User: The target is an HTH hxlR-type domain-containing protein from Actinomycetes.

Target sequence: MLQWQAEHVCSADQKSLTREILTRLGDKWTMLVVSTLAAGPQRFGSLLAQINGLSHRMLTVTLRALERDGLVSRTAYAEVPPRVEYELTPLGGTLIEIVGTVIDWVDGHQGEVRENRAAFDA

Starting minibinder: SDENLSPQQLFAKFVAQLKQKLREHGIFEISDKELDEMQKKYTRGAENPNTKIIILFGAAIILYRLKNADPKIVAEFKKIYEDFFKKMQAQ

Predicted structure:
Amino acid sequence: MLQWQAEHVCSADQKSLTREILTRLGDKWTMLVVSTLAAGPQRFGSLLAQINGLSHRMLTVTLRALERDGLVSRTAYAEVPPRVEYELTPLGGTLIEIVGTVIDWVDGHQGEVRENRAAFDA
Amino acid sequence: SDENLSPQQLFAKFVAQLKQKLREHGIFEISDKELDEMQKKYTRGAENPNTKIIILFGAAIILYRLKNADPKIVAEFKKIYEDFFKKMQAQ
């Protein structure tokens, strides 16, 4: 009984986490921030300057979410003034490749999907 | 000049620059064939509103695969990527 209930609860938690991560990775700002970080560690100001239209608030929210999920790490260096950098974690790196696979599937099949849509809508 | 290049043409130039640097440094962790396949993959959707983001993400994947090369060489790849990223956003 307890083992069955634990497995059921874990399955429900898995579905929710899966949806949250998939939603996050489909977010425009998340994709742009992650793409910029692929080049290596970046300061907040550098990320903000490199991504057109990204606000300070939105970058803060995006980095916080990525850090919370362990996809990005934040390191504060003891300098004068202090330097803070953000970097993709190994976990964040593995997820980049998964997103790339999804993009590949869409790009490889979009012609067929569009043809099917046209046939359906006729 | 680069200001008149499409996102697909900018990505092709980025790939060509990486191939040159890989050859110059004798790096075989990613082959020319793999780079060509990735370029074709990420440029198929030329008229998609998300094409720029898809191409930028494709370039990020390539760069991330090269992250463990000699740090001096990684700095050269990073510079090529940053120039590409800036030009993509200017379009």
């Amino acid at each position: 009984m307890l083992q069955w209930q634990a497995e059921h609860v874990c399955s429900a938690d898995q579905k929710s986490l899966t949806r949250e991560i998939l939603t996050r990775l489909g977010d425009k700002w998340t994709m742009l921030v992650v793409s910029t970080l692929a080049a290596g560690p970046q300061r907040f100001g550098s990320l903000l300057a490199q991504i057109n239209g990204l606000s300070h608030r939105m970058l803060t929210v995006t980095l916080r979410a990525l850090e919370r999920d362990g996809l990005v790490s934040r390191t504060a260096y003891a300098e004068v003034p202090p330097r803070v950098e953000y970097e993709l974690t190994p976990l964040g790196g593995t997820l980049i490749e998964i997103v790339g696979t999804v993009i590949d599937w869409v790009d490889g099949h979009q012609g067929e999907v569009r043809e099917n849509r046209a046939a359906f809508d006729a | 000049s680069d200001e008149n290049l499409s996102p697909q043409q900018l990505f092709a130039k980025f790939v060509a620059q990486l191939k040159q640097k890989l050859r110059e440094h004798g790096i075989f962790e990613i082959s020319d064939k793999e780079l060509d396949e990735m370029q074709k993959k990420y440029t198929r959707g030329a008229e998609n509103p998300n094409t720029k983001i898809i191409i930028l993400f494709g370039a990020a994947i390539i760069l991330y695969r090269l992250k463990n090369a000699d740090p001096k060489i990684v700095a050269e790849f990073k510079k090529i990527y940053e120039d590409f990223f800036k030009k993509m956003q200017a379009q």

Advisor: All the structures here, and all verdicts on whether a change helps binding, are computed rather than measured.

User: What happens on changing the binder's glycine 45 to asparagine and arginine 65 to leucine?

Advisor: Gly45, in a loop, grazes target Gln110, while Arg65 on helix 3 has no steady partner. Predicted affinity is far lower, and the mutant finds no reliable placement. The loop may need glycine's flexibility, but either change could be responsible. The starting design remains the incumbent, the best so far.

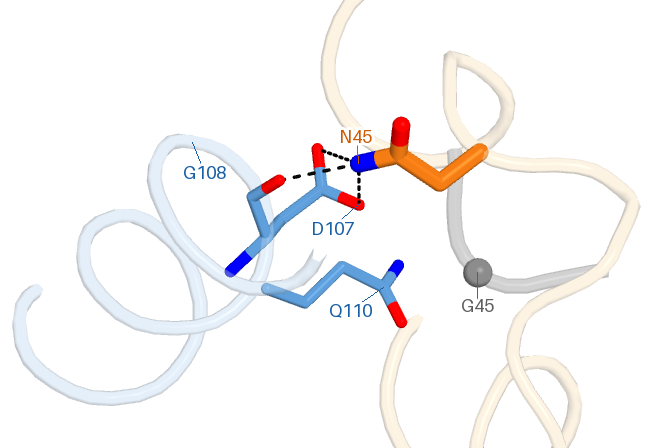
Glycine 45 to asparagine near target Asp107 and Gln110, with the old side chain gray, the new one orange and target residues blue. Dashes in these pictures mark polar contacts in a single prediction; the discussion ignores those that don't recur across predictions.

User: What about isoleucine 61 to leucine with glutamate 82 to lysine?

Advisor: Ile61 on helix 3 only brushes target Ile96 and Gly100, and Glu82 on helix 4 brushes target Gln42. The modelled interface improves, making this the incumbent. Leu61 rests against target Ile96 and Glu97, Lys82 reaches target Ala39, and binder Tyr64 also meets Glu97. Closer packing on both helices probably explains it.

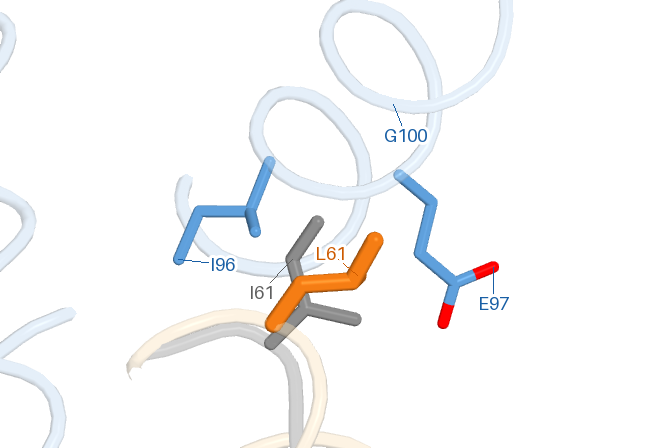
Isoleucine 61 to leucine beside target Ile96, Glu97 and Gly100.

User: And tyrosine 81 to phenylalanine, plus glutamine 89 to isoleucine?

Advisor: Both are on helix 4. Tyr81 hydrogen-bonds to the backbone of target Ser35 and touches Ala39; Gln89 hydrogen-bonds with target Asn52. The pair is predicted to be harmless but no better, so the incumbent stays. Phe81 contacts Ser35 and Ala39, while Ile89 lies along target Gln50, Ile51 and Asn52, keeping its backbone bond. Added packing may offset the lost side-chain hydrogen bonds.

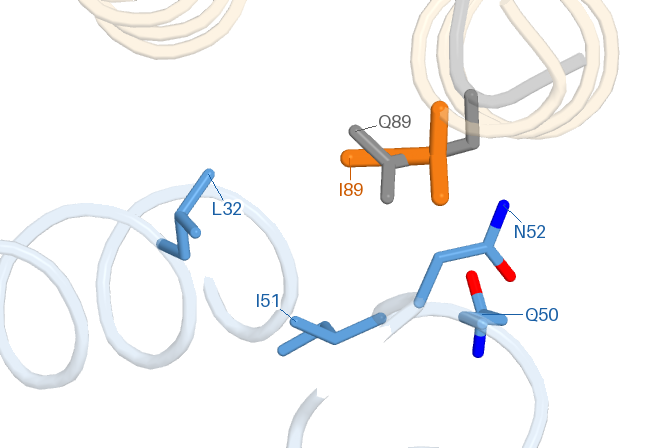
Glutamine 89 to isoleucine beside target Gln50, Ile51 and Asn52.

User: Suppose we change isoleucine 53 to valine, lysine 82 to alanine and glutamine 89 to leucine?

Advisor: Ile53 on helix 3 covers target Lys28, Met31 and Leu32; Lys82 touches target Ala39, and Gln89 bonds to target Asn52. Predicted affinity is lower, and none is kept. Val53 retains only Leu32, Ala82 loses its contact, and Leu89 trades Asn52 for target Gln50, though binder Phe57 gains target Gly100. The shorter side chains likely leave gaps.

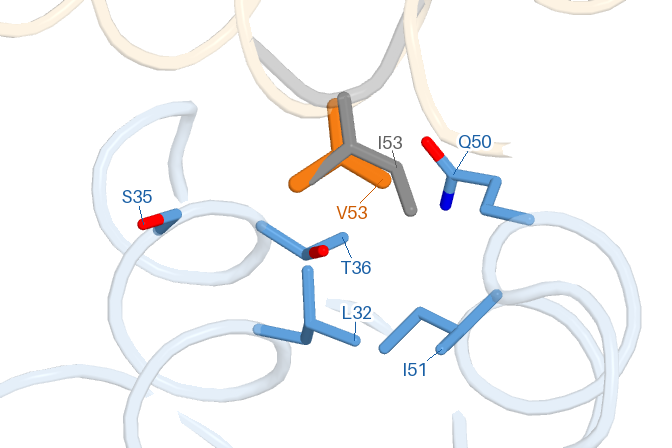
Isoleucine 53 to valine, with the old binder laid onto the new pose, near target Leu32, Ser35 and Thr36.

User: How about lysine 40 to arginine, arginine 44 to lysine and tyrosine 64 to histidine?

Advisor: Lys40 on helix 2 has no lasting contact, loop residue Arg44 forms a salt bridge with target Asp107, and Tyr64 on helix 3 lies against target Gly93 and Glu97. The combination is predicted to be helpful and becomes the incumbent. Arg40 and Lys44 both pair with Asp107, Lys44 adds target Gln110, and His64 contacts Gly93 and target Ile96. Binder Ile54 also reaches target Ile103. The added charge pairing plausibly helps, although binder Glu37 now sits near the like-charged Asp107.

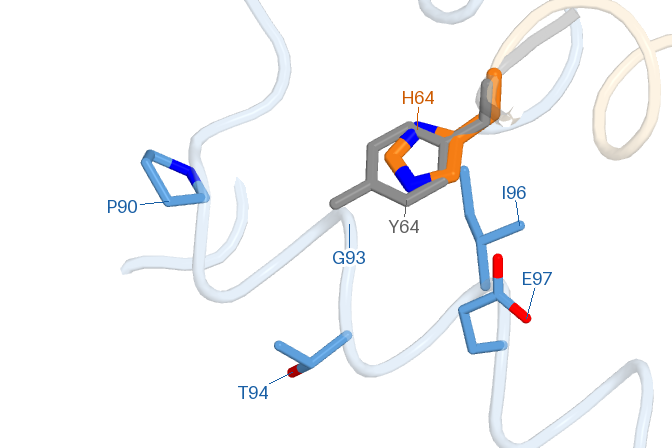
Tyrosine 64 to histidine beside target Gly93, Ile96 and Glu97.

User: What follows from isoleucine 53 to valine with leucine 63 to tyrosine?

Advisor: Ile53 touches target Lys28 and Met31, and Leu63, also on helix 3, covers target Ala38 and Ala39. The modelled interface deteriorates, so the incumbent stands. Val53 loses steady contact, Tyr63 keeps only Ala38, and binder Lys41 and Tyr42 lose packing against the target. Valine again looks too short, though it is never changed alone.

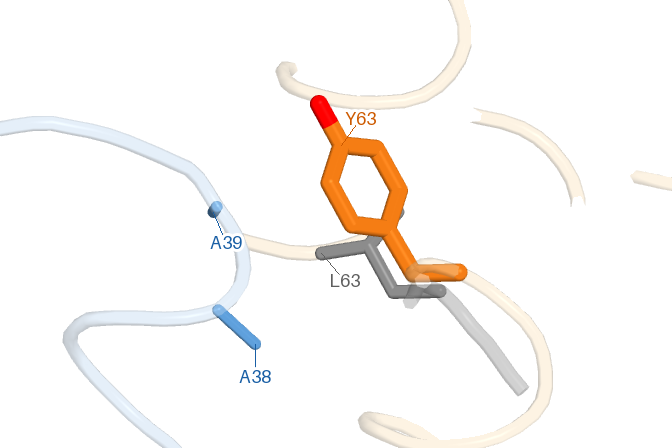
Leucine 63 to tyrosine beside target Ala38 and Ala39.

User: And arginine 23 to lysine, phenylalanine 57 to methionine and isoleucine 73 to valine?

Advisor: Of these, only Phe57 on helix 3 engages the target, at the hydrophobic patch of Met31, Ile96 and Val99. Predicted affinity is higher, and all three carry forward. Met57 has the same partners, while Lys23 and Val73 make no steady contact. Flexible methionine may fit more comfortably, but the contacts do not explain the gain.

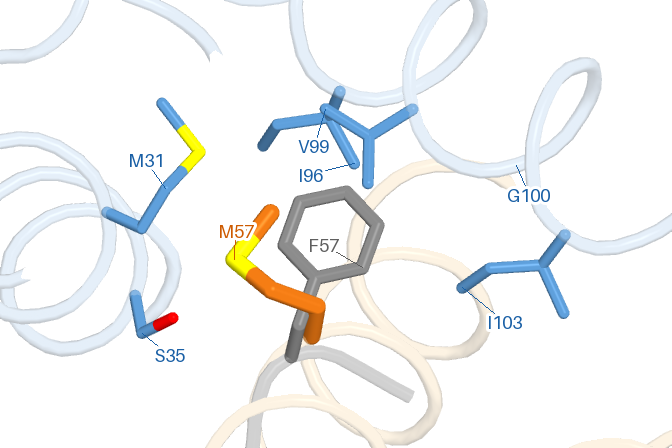
Phenylalanine 57 to methionine among target Met31, Ile96 and Val99.

User: What about leucine 56 to tyrosine and methionine 57 to tyrosine?

Advisor: Leu56 skims target Leu32 and Ser35, and Met57 occupies that hydrophobic patch. These changes are predicted to be harmful and are dropped. Tyr56 settles against Leu32, but Tyr57 loses target Ile96, and binder Ile53 and Phe85 lose target Lys28 and Ser35, respectively. Adjacent bulky rings may disturb the helix's seating.

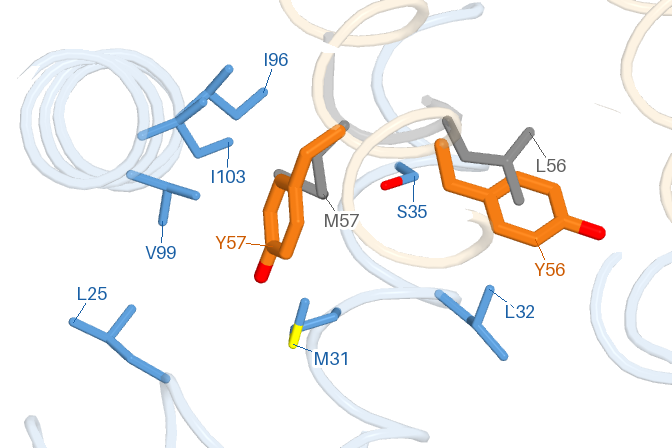
Methionine 57 to tyrosine and leucine 56 to tyrosine near target Met31, Leu32, Ile96 and Val99.

User: How do alanine 60 to arginine and phenylalanine 85 to valine fare?

Advisor: Ala60 on helix 3 lightly touches target Ser35, Ala38 and Ile96; Phe85 on helix 4 spans target Ser35, Thr36 and Gln50. Predicted affinity falls sharply, with no dependable complex, and the incumbent holds. Arginine may crowd a tight site, while valine probably cannot cover what the ring does.

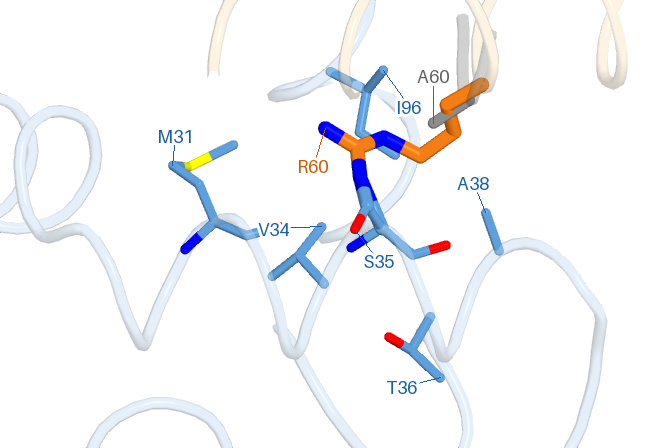
Alanine 60 to arginine near target Ser35, Ala38 and Ile96.

User: Take lysine 41 to arginine, leucine 56 to tyrosine, arginine 65 to threonine and glutamine 89 to histidine. What then?

Advisor: Here Lys41 and Arg65 form salt bridges with target Asp104 and Glu97, respectively. Leu56 skims target Leu32 and Ser35, and Gln89 bonds to target Asn52. The set is predicted to be very harmful and is discarded. No trustworthy arrangement emerges. Threonine's loss of positive charge could contribute, but the causes cannot be separated.

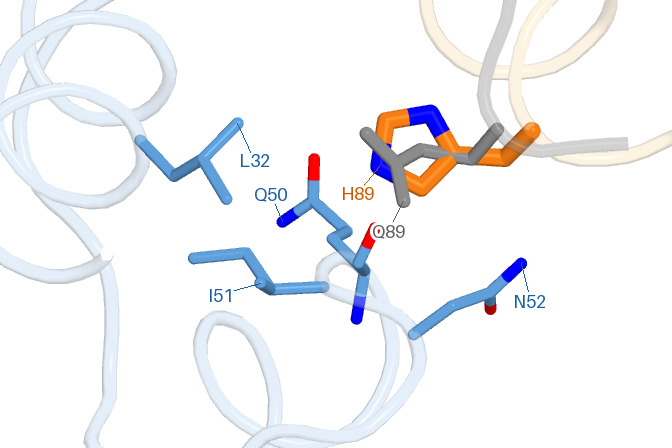
Glutamine 89 to histidine, laid onto the earlier design's pose, near target Gln50, Ile51 and Asn52.

User: And lysine 78 to proline with phenylalanine 85 to leucine?

Advisor: Lys78 on helix 4 leans on target Ala39, and Phe85 spans target Ser35, Thr36 and Gln50. The modelled interface deteriorates badly, leaving the incumbent in place. Pro78 hardly reaches Ala39, Leu85 keeps only Thr36, and binder Met57 loses target Ile96. Proline may distort the helix, and leucine offers less surface than phenylalanine.

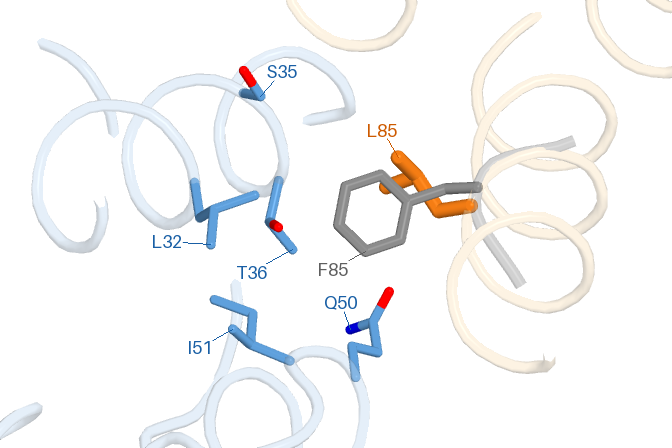
Phenylalanine 85 to leucine beside target Ser35, Thr36 and Gln50.

User: What if we change arginine 40 to lysine and histidine 64 to tyrosine?

Advisor: Arg40 pairs with target Asp107. His64 now hydrogen-bonds to the backbone of target Gly93 and touches Ile96 and Glu97. Predicted affinity is lower, so neither reversal stays. Lys40 loses the salt bridge, Tyr64 loses the hydrogen bond and Ile96, and binder Arg65 parts from Glu97. This suggests that Arg40, His64 or both contributed to the earlier gain.

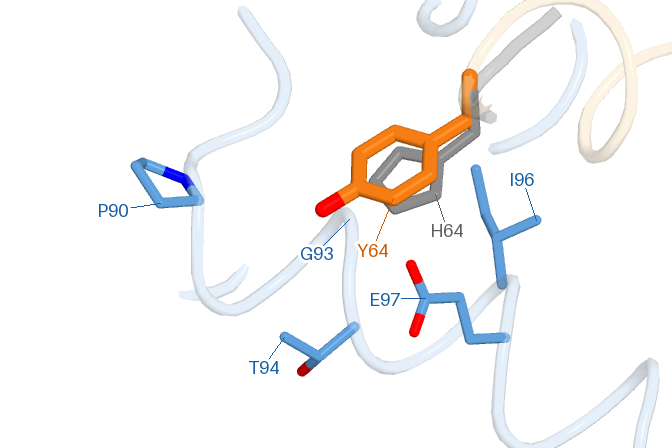
Histidine 64 to tyrosine beside target Gly93, Ile96 and Glu97.

User: How about leucine 61 to glutamate, lysine 78 to alanine and glutamine 89 to glutamate?

Advisor: Leu61 rests on target Ile96 and Glu97, Lys78 on target Ala39, and Gln89 bonds to target Asn52. Predicted affinity is much lower, and the incumbent remains. Ala78 and Glu89 keep those contacts, but Glu61 merely grazes Ile96, and binder Arg40 loses its bridge to target Asp107. A negative charge between hydrophobic Ile96 and acidic Glu97 is the likeliest problem.

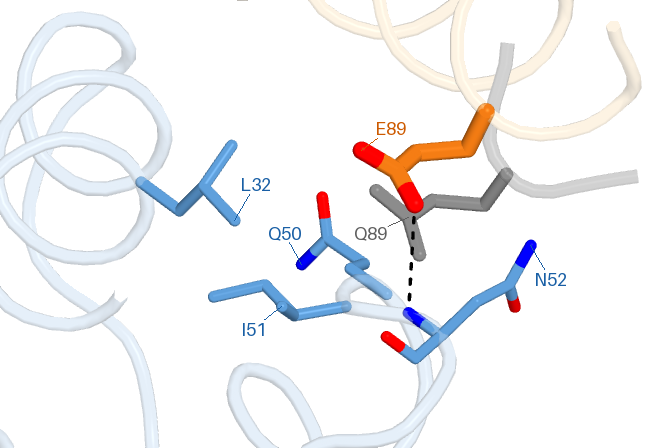
Glutamine 89 to glutamate beside target Gln50, Ile51 and Asn52.

User: And serine 6 to threonine, glutamine 9 to glutamate, proline 49 to aspartate and asparagine 50 to aspartate?

Advisor: None of these has a steady target partner. The modelled interface improves, and this mutant becomes the incumbent. The new residues also lack steady contacts, so the reason is unclear. Aspartates at 49 and 50 might stabilize the start of helix 3, where negative charge is generally favorable.

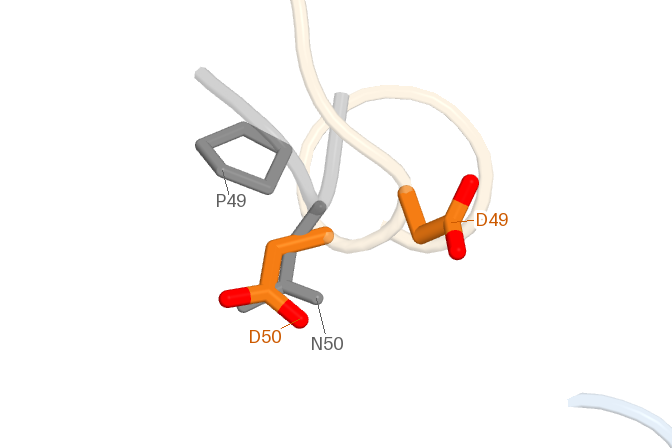
Proline 49 to aspartate and asparagine 50 to aspartate, with no target residue close enough to draw.

User: What comes of isoleucine 53 to alanine, alanine 60 to arginine and leucine 61 to phenylalanine?

Advisor: Along helix 3, Ile53 meets target Lys28 and Met31, Ala60 brushes target Ser35, Ala38 and Ile96, and Leu61 meets Ile96 and target Glu97. Together the changes are predicted to be severely harmful and are rejected. The binder's placement becomes uncertain, as with the previous Arg60 mutant. Crowding at 60 is plausible, though the other changes also reshape this face.

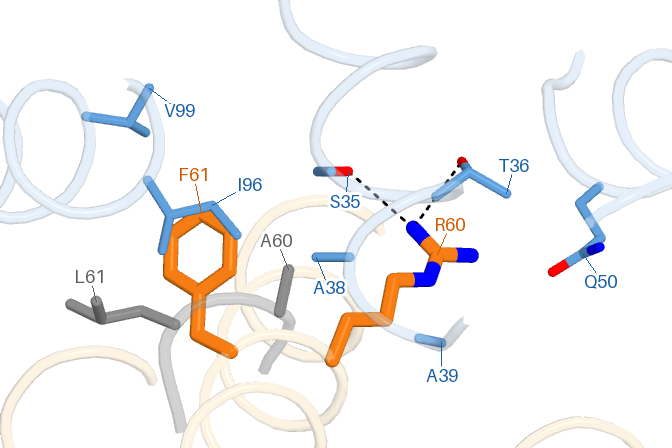
Leucine 61 to phenylalanine and alanine 60 to arginine near target Ser35, Ala38 and Ile96.

User: Consider lysine 41 to glutamate, tyrosine 42 to phenylalanine, leucine 56 to phenylalanine and tyrosine 81 to histidine. What is predicted?

Advisor: Lys41 pairs with target Asp104 and touches Asp107, and Tyr42 contacts target Ile103. Leu56 skims target Leu32 and Ser35, while Tyr81 bonds to Ser35's backbone. Predicted affinity drops steeply, no convincing complex forms, and the incumbent stays. Repulsion between Glu41 and the target's aspartates is one suspect among several.

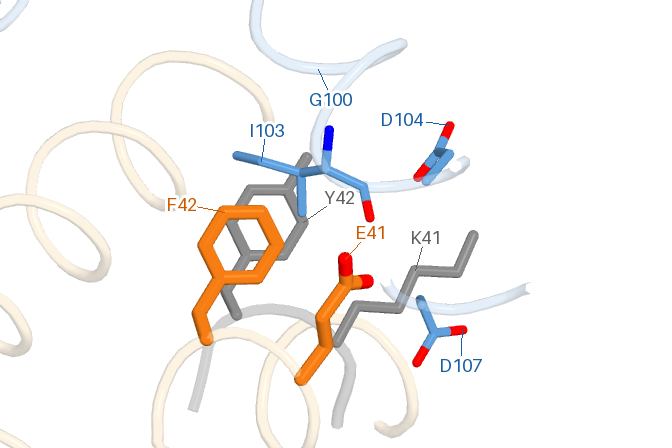
Lysine 41 to glutamate and tyrosine 42 to phenylalanine near target Ile103, Asp104 and Asp107.

User: And tyrosine 42 to valine with histidine 64 to arginine?

Advisor: Tyr42 on helix 2 touches target Ile103, and His64 lies against target Gly93 and Glu97. Predicted affinity is higher, giving a new incumbent. Val42 keeps Ile103. Arg64 forms a salt bridge with Glu97, hydrogen-bonds to Gly93's backbone and contacts Gly93 and target Ile96. Binder Lys41, Ala60 and Leu61 gain target Ile103, Ile96 and Gly100, respectively, though Leu61 leaves Glu97. Arginine's charge seems well matched, and the smaller valine may allow closer seating.

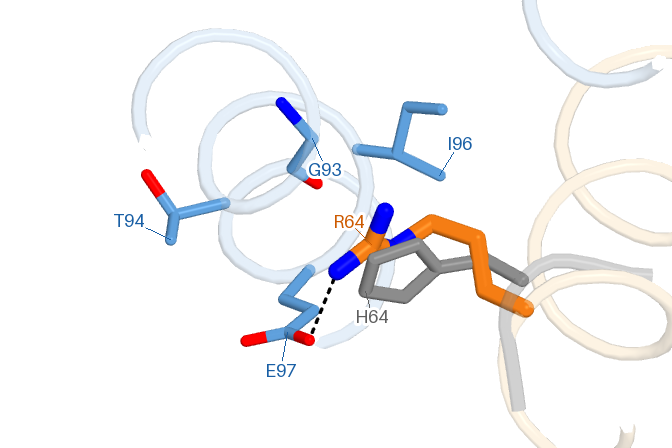
Histidine 64 to arginine beside target Gly93, Ile96 and Glu97.

User: What about valine 42 to aspartate, leucine 63 to glutamate, arginine 64 to leucine and phenylalanine 85 to leucine?

Advisor: Val42 covers target Ile103, Leu63 target Ala38 and Ala39, and Phe85 target Ser35, Thr36 and Gln50; Arg64 bonds to target Gly93 and Glu97. The modelled interface deteriorates drastically, with no reliable placement, so nothing is kept. Putting acids against nonpolar surfaces while removing a salt bridge and a broad ring probably compounds the cost.

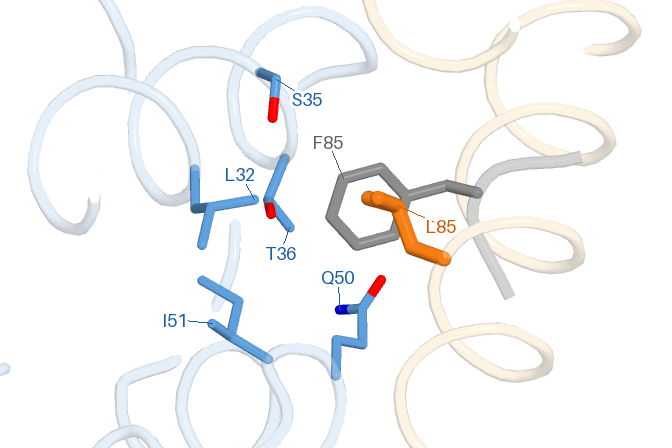
Phenylalanine 85 to leucine, laid onto the earlier design's pose, near target Ser35, Thr36 and Gln50.

User: And methionine 57 to phenylalanine, alanine 60 to valine, leucine 63 to phenylalanine and lysine 82 to glutamine?

Advisor: Met57 contacts target Met31, Ile96 and Val99, Ala60 touches Ile96, Leu63 covers target Ala38 and Ala39, and Lys82 touches Ala39. Predicted affinity is far lower, and the incumbent stands. The binder shifts: Phe57 moves to target Leu32 and Ile103, and Val60 to target Ser35, Val99 and Ile103. Phe63 keeps its partners and Gln82 gains hydrogen bonds to the target's backbone, but binder Arg40 and Lys41 lose their salt bridges. Extra bulk on helix 3 likely forces the move.

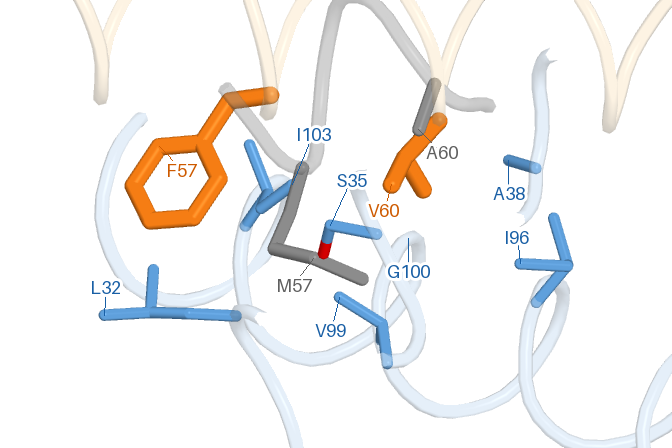
Methionine 57 to phenylalanine and alanine 60 to valine near target Leu32, Ser35, Val99 and Ile103.

User: Which design is best overall?

Advisor: The mutant that introduces Val42 and Arg64 and inherits the earlier accepted changes. Its interface is confidently modelled, and its predicted affinity is far higher than the starting design's.

Final sequence: SDENLTPQELFAKFVAQLKQKLKEHGIFEISDKELDEMQRKVTKGAENDDTKIIILMGAALILRRLKNADPKVVAEFKKIYKDFFKKMQAQ

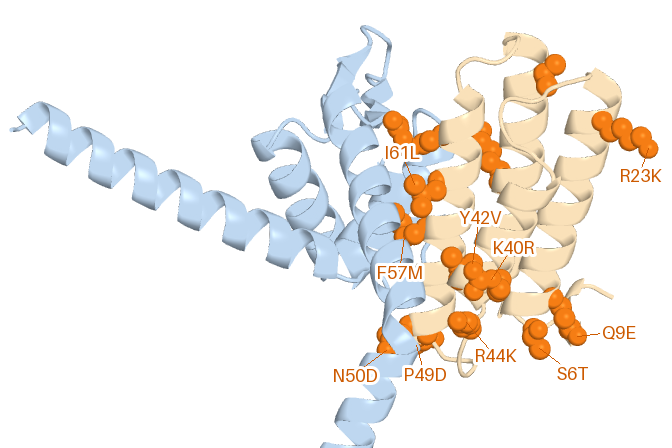
The whole final complex, with the target pale blue, the binder pale orange and side chains that differ from the start as orange spheres.

User: What does this target want from a binder?

Advisor: Since the changes come in groups, individual preferences are inferences. On binder helix 3, the predictions favor moderately sized hydrophobic side chains: Ile53 against target Lys28 and Leu32, Met57 on target Met31, Ile96 and Val99, Leu61 on Ile96 and Gly100, and Leu63 on target Ala38 and Ala39. Small Ala60 fits among them, while binder Val42 and Ile54 cover target Ile103.

They also favor positive charges facing the target's acids: Arg40 and Lys44 at Asp107, Lys41 at Asp104, and Arg64 at Glu97. On helix 4, they favor rings at 81 and 85 near target Ser35, with Lys78 and Lys82 against target Ala39. Position 89 contributes a backbone hydrogen bond to target Asn52, which isoleucine also preserves.

The predictions argue against shortening binder residues 53 or 85, enlarging 60, placing rings at 56 or 63, putting proline in helix 4, and introducing acids at 41, 42, 61 or 63.